Scientist: The target is an Ig-like C2-type domain of human Fc receptor-like protein 3, and the binder is a 70-residue minibinder.

Target sequence: PVLTFRAPRAHTVVGDLLELHCESLRGSPPILYRFYHEDVTLGNSSAPSGGGASFNLSLTAEHSGNYSCDADNGLGAQHSHGVSLRVT

Starting binder: SARAELRRRAAEAGDRYFANLGDPALRREFQRLLEEMRRVMEEEGYFPALNPDMTRDEFEIILRQFDELQ

Structure prediction before any mutation:
């Protein structure tokens, strides 16, 4: 799966709304996406008709660090590469 | 257009690299084009986790997101 941040601007600051989007081409729906920050679960979201899913986050300074996601359609979870975010 | 040309070059570099994962020159060229794509995507508010260790399927997702930029 691929994790993409979607944001209104390139410079992330405290208070910005960030969309974490995770998407996998592998596996039939429904797909369960789980989102992680520093290897701690942030939450999950489901794609019952396929495609990706998003998790929205209002940024604080504590949200800096490494993010990842996994995707599971019941046949085993596949984990994304991590991406780092610096909140200022 | 410049975006269409970049998209084509990146897809070709990806195809070559995924066919020969042990070739450091193919990996470097793929990585270079991923960086160009990242800059274009970030201008449009997409901040993807681009990595030359991604799978072919993951790269196909990136190409689709790039196509959405119009």
């Amino acid at each position: 799966p691929v994790l993409t941040f979607r944001a209104p601007r390139a410079h992330t600051v405290v208070g910005d709304l960030l969309e974490l989007h995770c998407e996998s081409l592998r596996g039939s729906p429904p797909i369960l996406y789980r989102f992680y920050h520093e290897d701690v679960t942030l939450g999950n979201s489901s794609a019952p008709s396929g495609g990706g899913a998003s998790f929205n986050l209002s940024l604080t300074a504590e949200h800096s660090g490494n993010y990842s996601c996994d995707a599971d359609n019941g046949l085993g979870a596949q984990h994304s590469h991590g991406v780092s975010l610096r909140v200022t | 257009s410049a975006r269409a040309e970049l998209r084509r070059r990146a897809a070709e570099a990806g195809d070559r690299y995924f066919a020969n994962l042990g070739d450091p020159a193919l990996r470097r060229e793929f990585q270079r084009l991923l960086e160009e794509m990242r800059r274009v995507m970030e201008e449009e508010g997409y901040f993807p986790a681009l990595n030359p260790d991604m799978t072919r399927d993951e790269f196909e997702i990136i190409l689709r997101q790039f196509d959405e930029l119009q």

Where is the site?

Colleague: It covers the target's strand from V2 to A7, strand residue E23, and loop residues P1, R9, A10, S24 to R26 and H81 to L85. A binder loop pairs backbone to backbone with that first strand, while the binder's third helix lies across V2 and L25. All structures and outcomes here come from computation, with nothing measured in an assay.

Scientist: What does the replacement E58D do? In the binder's third helix, E58 rests against target P1 and V2.

Colleague: It is predicted to strengthen binding, so this mutant becomes the baseline, the best design so far. D58 keeps the same neighbors and the same charge. A shorter, less flexible side chain may be easier to accommodate there, though the contacts do not show why.

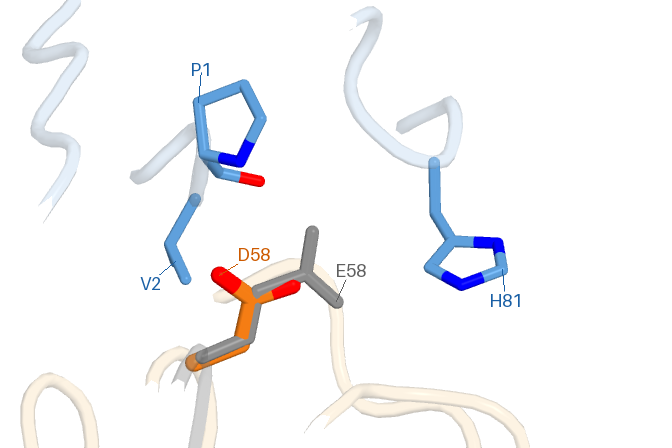
E58D beside target P1, V2 and H81, with the old side chain gray, the new one orange and target residues blue. Only one of the repeated predictions is pictured each time, with dashes for its possible hydrogen bonds; the discussion ignores those that don't recur across predictions.

Scientist: In the binder's loop, Y46 lies on target T4 and R6 and hydrogen-bonds to R6. What about Y46F?

Colleague: The modelled interaction is about as strong as before, so Y46 stays. Phenylalanine covers the same residues but lacks the hydroxyl, and the hydrogen bond goes. That bond apparently adds little.

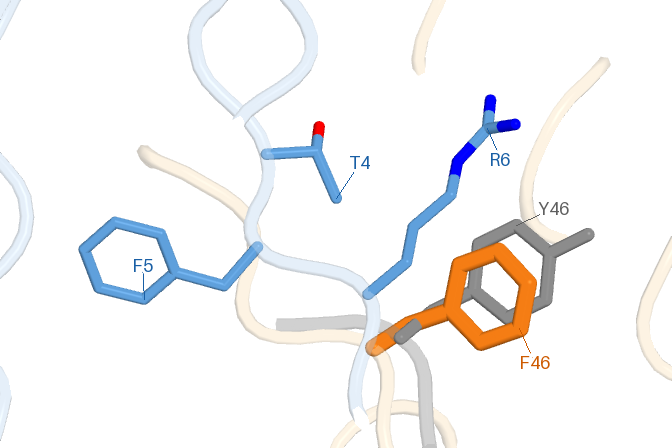
Y46F with target T4, F5 and R6.

Scientist: Binder I61, in the third helix, touches target V2, E23, S24 and L25. How does I61E fare?

Colleague: The calculation has no real preference, and I61 is kept. Glutamate still reaches V2, E23 and L25, but it brings a negative charge close to E23, and binder D57 loses touch with L25. Binder P48 gains contact with target T4, which might offset those costs.

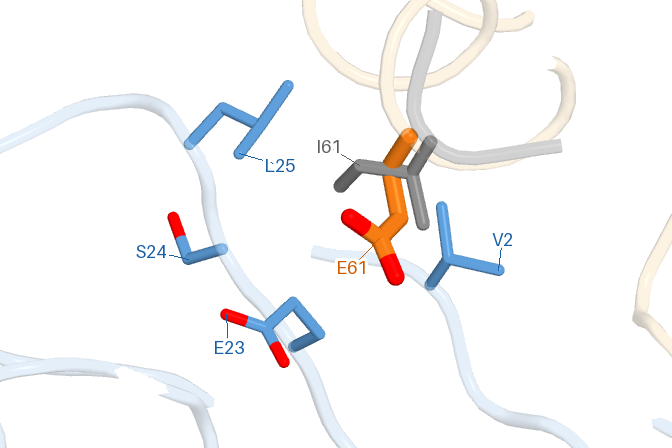
I61E among target V2, E23, S24 and L25.

Scientist: Further along that helix, Q65 sits against target T4 and hydrogen-bonds to it. What happens with Q65T?

Colleague: Predicted binding hardly moves, and the baseline stands. The shorter threonine has no consistent contact with the target, and binder A49 comes away from V83. The glutamine's hydrogen bond seems dispensable.

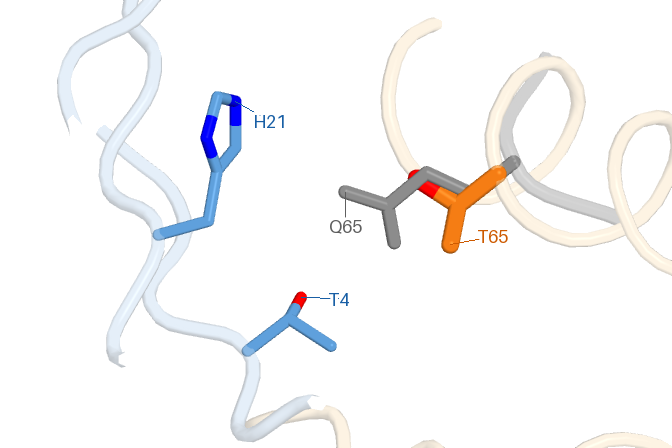
Q65T near target T4 and H21.

Scientist: Back at binder Y46, with its packing on T4 and R6 and its hydrogen bond to R6, what does Y46I give?

Colleague: This mutant is more likely to bind, by the model, and becomes the baseline. Isoleucine touches only R6, and binder A49 leaves V83, so added contact is not the explanation. Beta-branched residues suit an extended backbone, which may help the loop pair with the target strand in a way that tyrosine and phenylalanine do not.

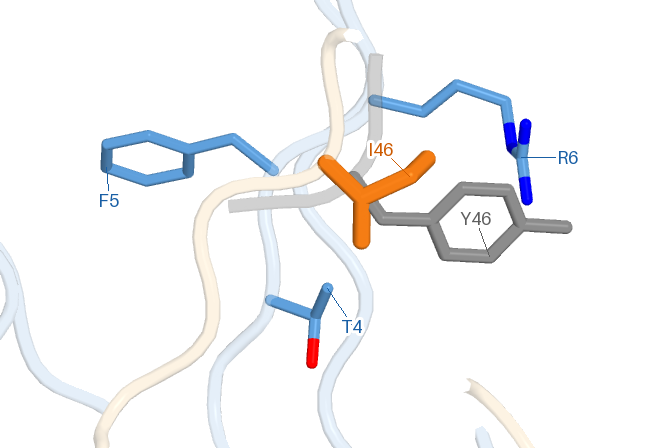
Y46I alongside target T4, F5 and R6.

Scientist: Take G45D, F47M and N51L together, all in the binder's loop. G45 makes a backbone hydrogen bond with target A7, F47 makes one with F5 while leaning on F5 and A10, and N51 touches H81.

Colleague: The combination is strongly disfavored by the calculation and is dropped. No reliable bound arrangement emerges, so there are no new contacts to read. Glycine allows backbone angles that are difficult for aspartate, which could matter, but this mutant cannot single out a cause.

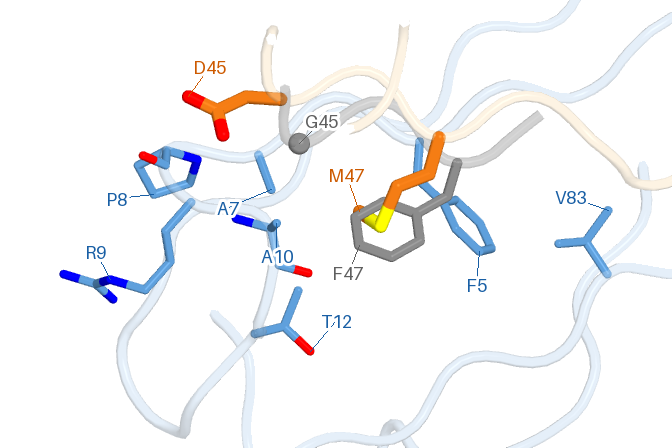
F47M and G45D, with target residues including F5, A7 and A10.

Scientist: And F47M alone, replacing the ring that lies against target F5 and A10?

Colleague: That is expected to enhance affinity, and it is carried forward. Methionine keeps the backbone bond and the packing with F5, while giving up A10. Binder P48 now meets T4, and D57 takes over from T55 against target R26. A flexible hydrophobic chain may fit beside F5 more easily than a rigid ring. The previous mutant's predicted loss therefore probably involves G45D, N51L or their interplay with M47.

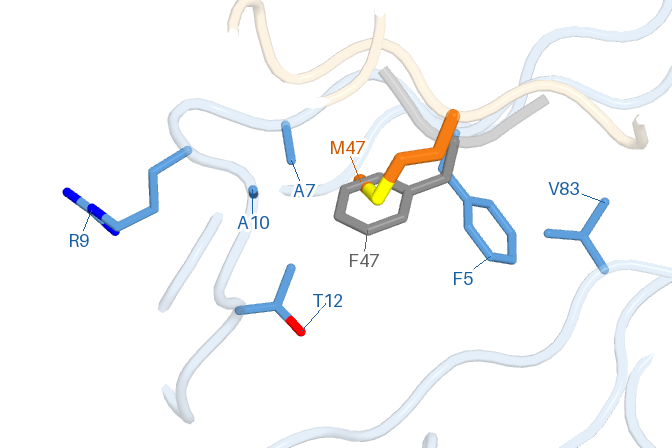
F47M, with target residues including F5, A10 and V83.

Scientist: E44, in the binder's second helix, only grazes target A7. What is the effect of E44A?

Colleague: The modelled interaction gets weaker, so E44 remains. Alanine grazes A7 just as glutamate does, and the contacts leave the loss unexplained.

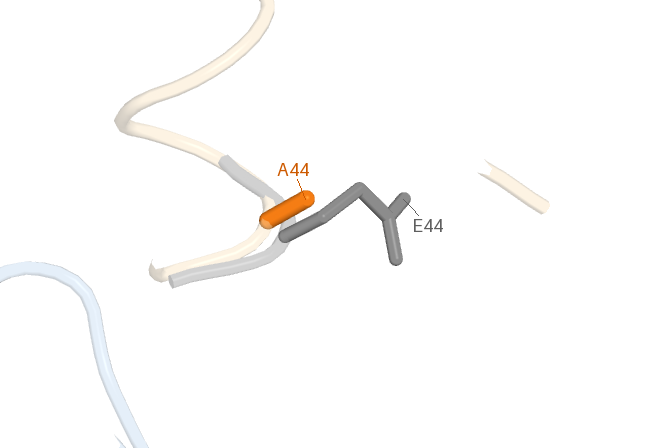
E44A, with no target residue near enough to be drawn.

Scientist: What about R3L, P48T and Q65T together? Binder R3, in the first helix, has no lasting target contact. P48 in the loop rests on target T4, and Q65 packs and hydrogen-bonds there.

Colleague: The calculation favors this mutant, and all three replacements enter the baseline. T48 stays on T4 and adds a hydrogen bond to the backbone of target L3. The binder's new leucine makes no steady target contact, and T65 only brushes T4 and R6. Elsewhere, binder M47 reaches L85 and E68 forms a salt bridge with R6. In exchange, I46 loosens from R6, I62 leaves V2, and A49 loses its backbone bond to target L3.

Threonine offers hydrogen-bond donors that proline lacks, so P48T is a plausible contributor, especially as Q65T alone makes little difference on an earlier baseline. Still, nothing isolates its effect.

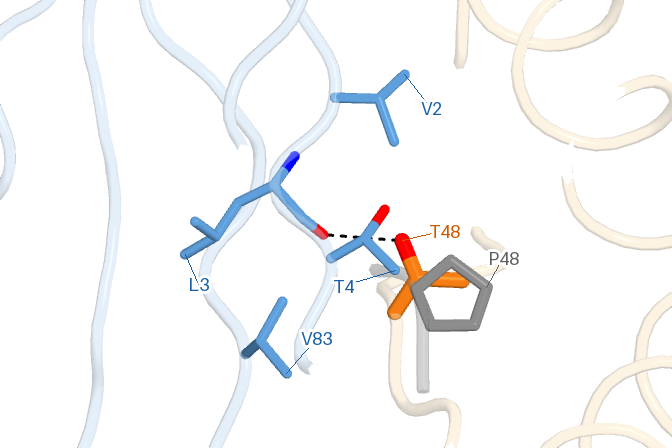
P48T with target V2, L3, T4 and V83.

Scientist: How do T48V, D57M and D58Y do together? Binder T48 bonds to the backbone of target L3 and touches T4, while in the third helix D57 meets L25 and D58 meets V2.

Colleague: They are predicted to weaken binding greatly, and none is kept. The model cannot place this binder with confidence. Valine removes threonine's hydroxyl, and the other replacements swap small acids for larger, more hydrophobic groups. Any of these could be responsible.

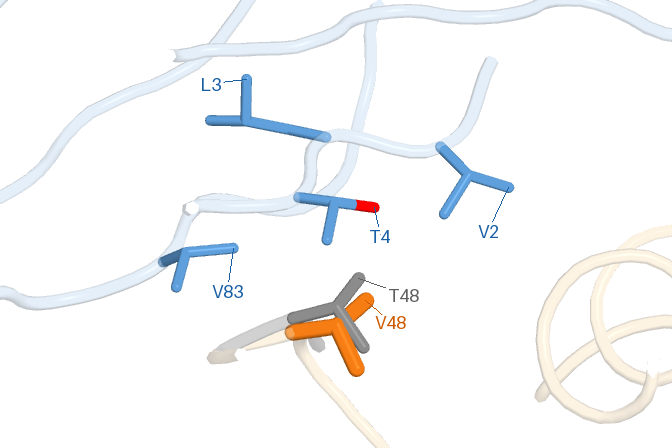
T48V with target V2, L3, T4 and V83.

Scientist: Binder N51 lies against target H81. Does N51R change anything?

Colleague: Expected affinity is about level, so N51 stays. Arginine also lies against H81, and binder D53 gains a hydrogen bond to that histidine. This part of the loop seems to accept a long polar side chain without profiting from it.

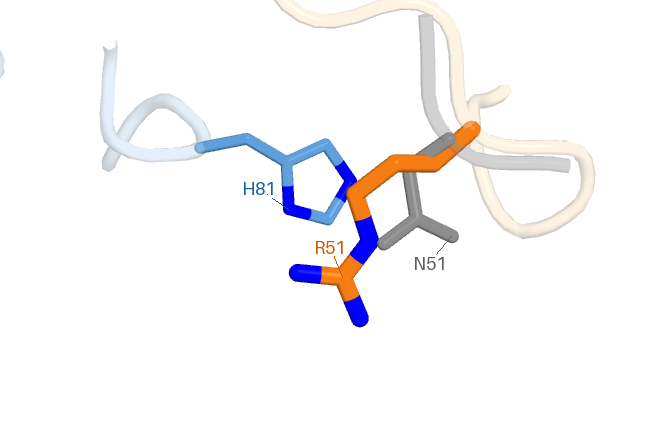
N51R beside target H81.

Scientist: Binder M47 pairs with the backbone of target F5 and nestles against F5 and L85. What about M47W?

Colleague: The mutant is far less likely to bind, by the model, and M47 is retained. There is no trustworthy bound structure to inspect. Given that methionine is preferred to phenylalanine, the still larger tryptophan may crowd this spot and disturb the strand pairing.

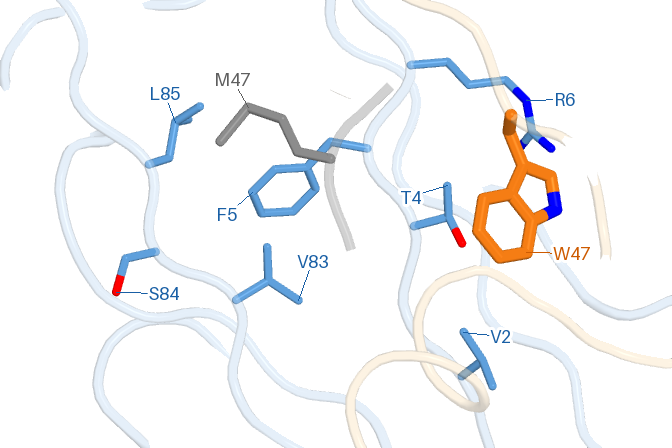
M47W laid onto the earlier design's pose, with target residues including F5, V83 and L85.

Scientist: In the binder's second helix, E43 just brushes target A10. How is E43A?

Colleague: It is neutral in the calculation and is not adopted. Alanine has the same faint contact, suggesting that the glutamate's charge contributes little.

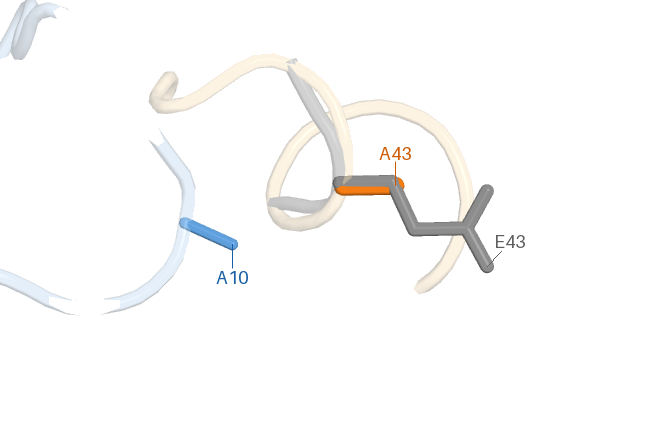
E43A near target A10.

Scientist: Binder E60, in the third helix, leans on target L25. What does E60V do?

Colleague: Predicted binding is essentially unchanged, and E60 stays. Valine also leans on L25. The hydrocarbon part of glutamate may already provide what packing this spot can use.

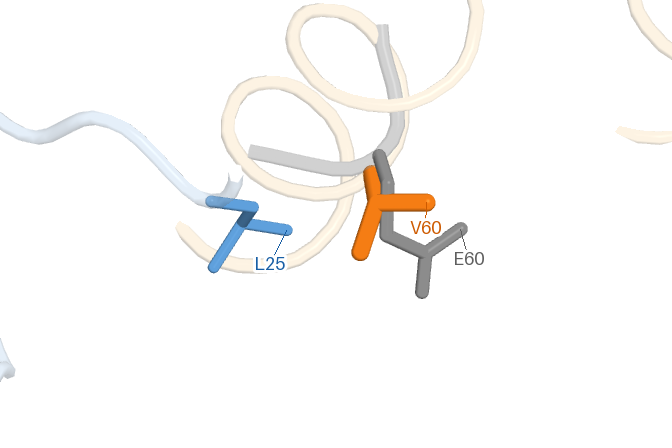
E60V beside target L25.

Scientist: Binder D58 rests on target V2. What happens with D58M?

Colleague: That replacement is expected to reduce affinity, so the baseline keeps D58. Methionine touches V2 and also reaches H81, yet the extra contact does not pay. Since aspartate is also preferred to glutamate, the position appears to suit a short side chain, and charge may matter as well.

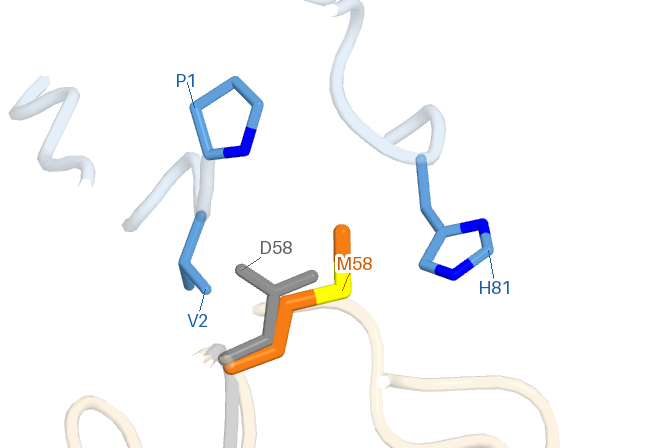
D58M with target P1, V2 and H81.

Scientist: Returning to binder E44 and its slight contact with target A7, what about E44F?

Colleague: The model rates it about the same, and E44 is kept. Phenylalanine is likewise only marginally in touch with A7. With alanine disfavored and phenylalanine tolerated, size may count for more than charge, perhaps within the binder itself, but the target contacts cannot settle that.

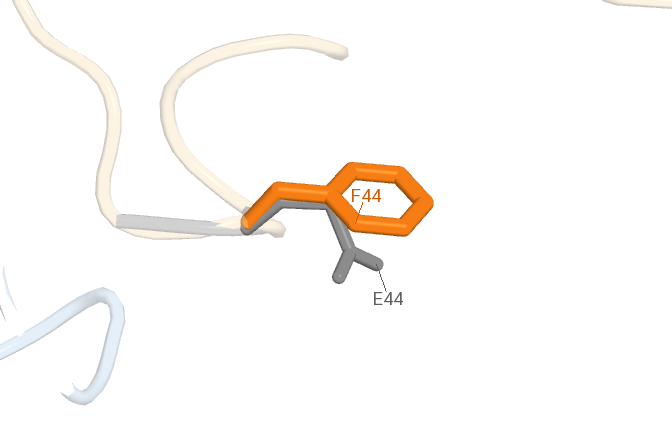
E44F, with no target residue within drawing range.

Scientist: Consider I46F, M47Y and M54Y together in the binder's loop. I46 lightly touches target T4, F5 and R6, M47 pairs with F5 and packs against F5 and L85, and M54 skims H81.

Colleague: The modelled interaction gets much weaker, and the baseline stands. F46 lies on R6 and Y54 on H81. Y47 keeps its backbone bond and packing with F5, but trades L85 for T12 and hydrogen-bonds to the backbone of A10. The loss fits the earlier preference for nonaromatic residues at binder positions 46 and 47, although the blame cannot be divided among the replacements.

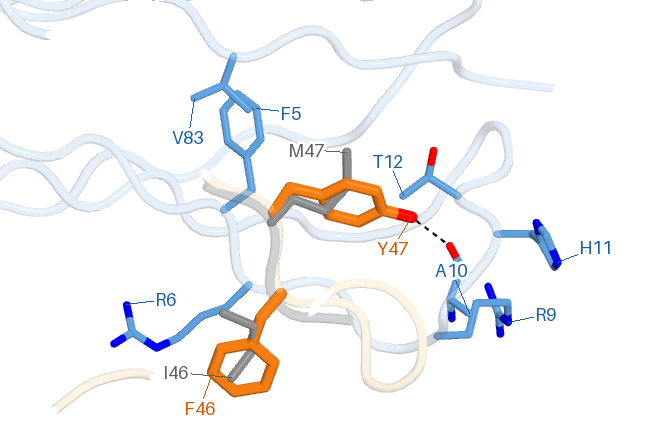
M47Y and I46F, with target residues including F5, R6, A10 and T12.

Scientist: And E43D, where the binder's glutamate has only that faint contact with target A10?

Colleague: No clear change in binding is predicted, so E43 stays. Aspartate brushes A10 too. As with alanine, the side chain here seems to matter little.

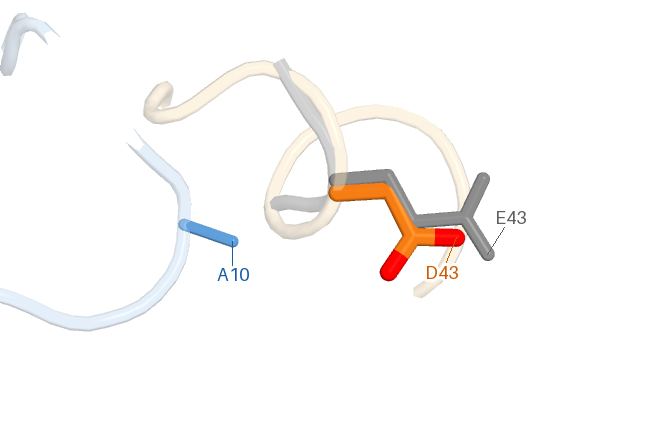
E43D near target A10.

Scientist: Which design is best overall?

Colleague: The one carrying R3L, Y46I, F47M, P48T, E58D and Q65T. It is predicted to bind far more strongly than the starting design, and its interface is modelled with confidence.

Final binder: SALAELRRRAAEAGDRYFANLGDPALRREFQRLLEEMRRVMEEEGIMTALNPDMTRDDFEIILRTFDELQ

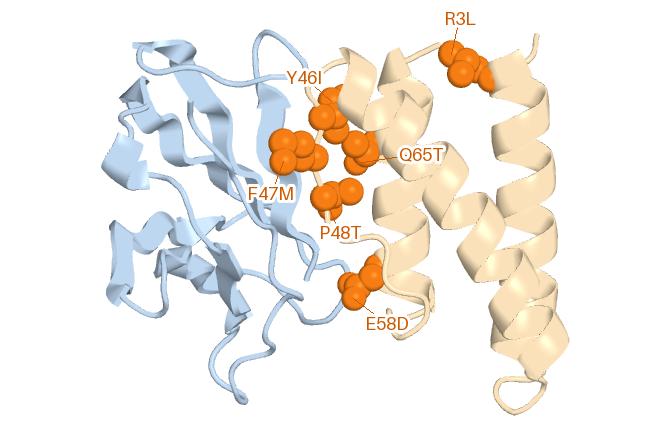
The final complex, with the target pale blue, the binder pale orange and side chains that differ from the start as orange spheres.

Scientist: So what does this target want from a binder?

Colleague: The predictions favor a loop that runs along the target's first strand, with binder G45 and M47 bonding to the backbones of A7 and F5. They prefer branched isoleucine at binder position 46 and flexible methionine at 47, against target F5 and L85. Threonine at 48 bonds to the backbone of target L3, though its benefit is seen only in combination.

In the third helix, the favored design puts a short aspartate at 58 against target V2, sets D57, E60 and I61 around L25, and pairs R64 with target E23 and E68 with target R6. Those salt bridges are not tested separately. Binder positions 43, 51, 60, 61 and 65 tolerate the single replacements tried.

The predictions argue against aromatic rings at 46 and 47, above all tryptophan at 47, against longer side chains at 58, and against alanine at 44. On this surface, a side chain that makes additional contacts is not necessarily one the model favors.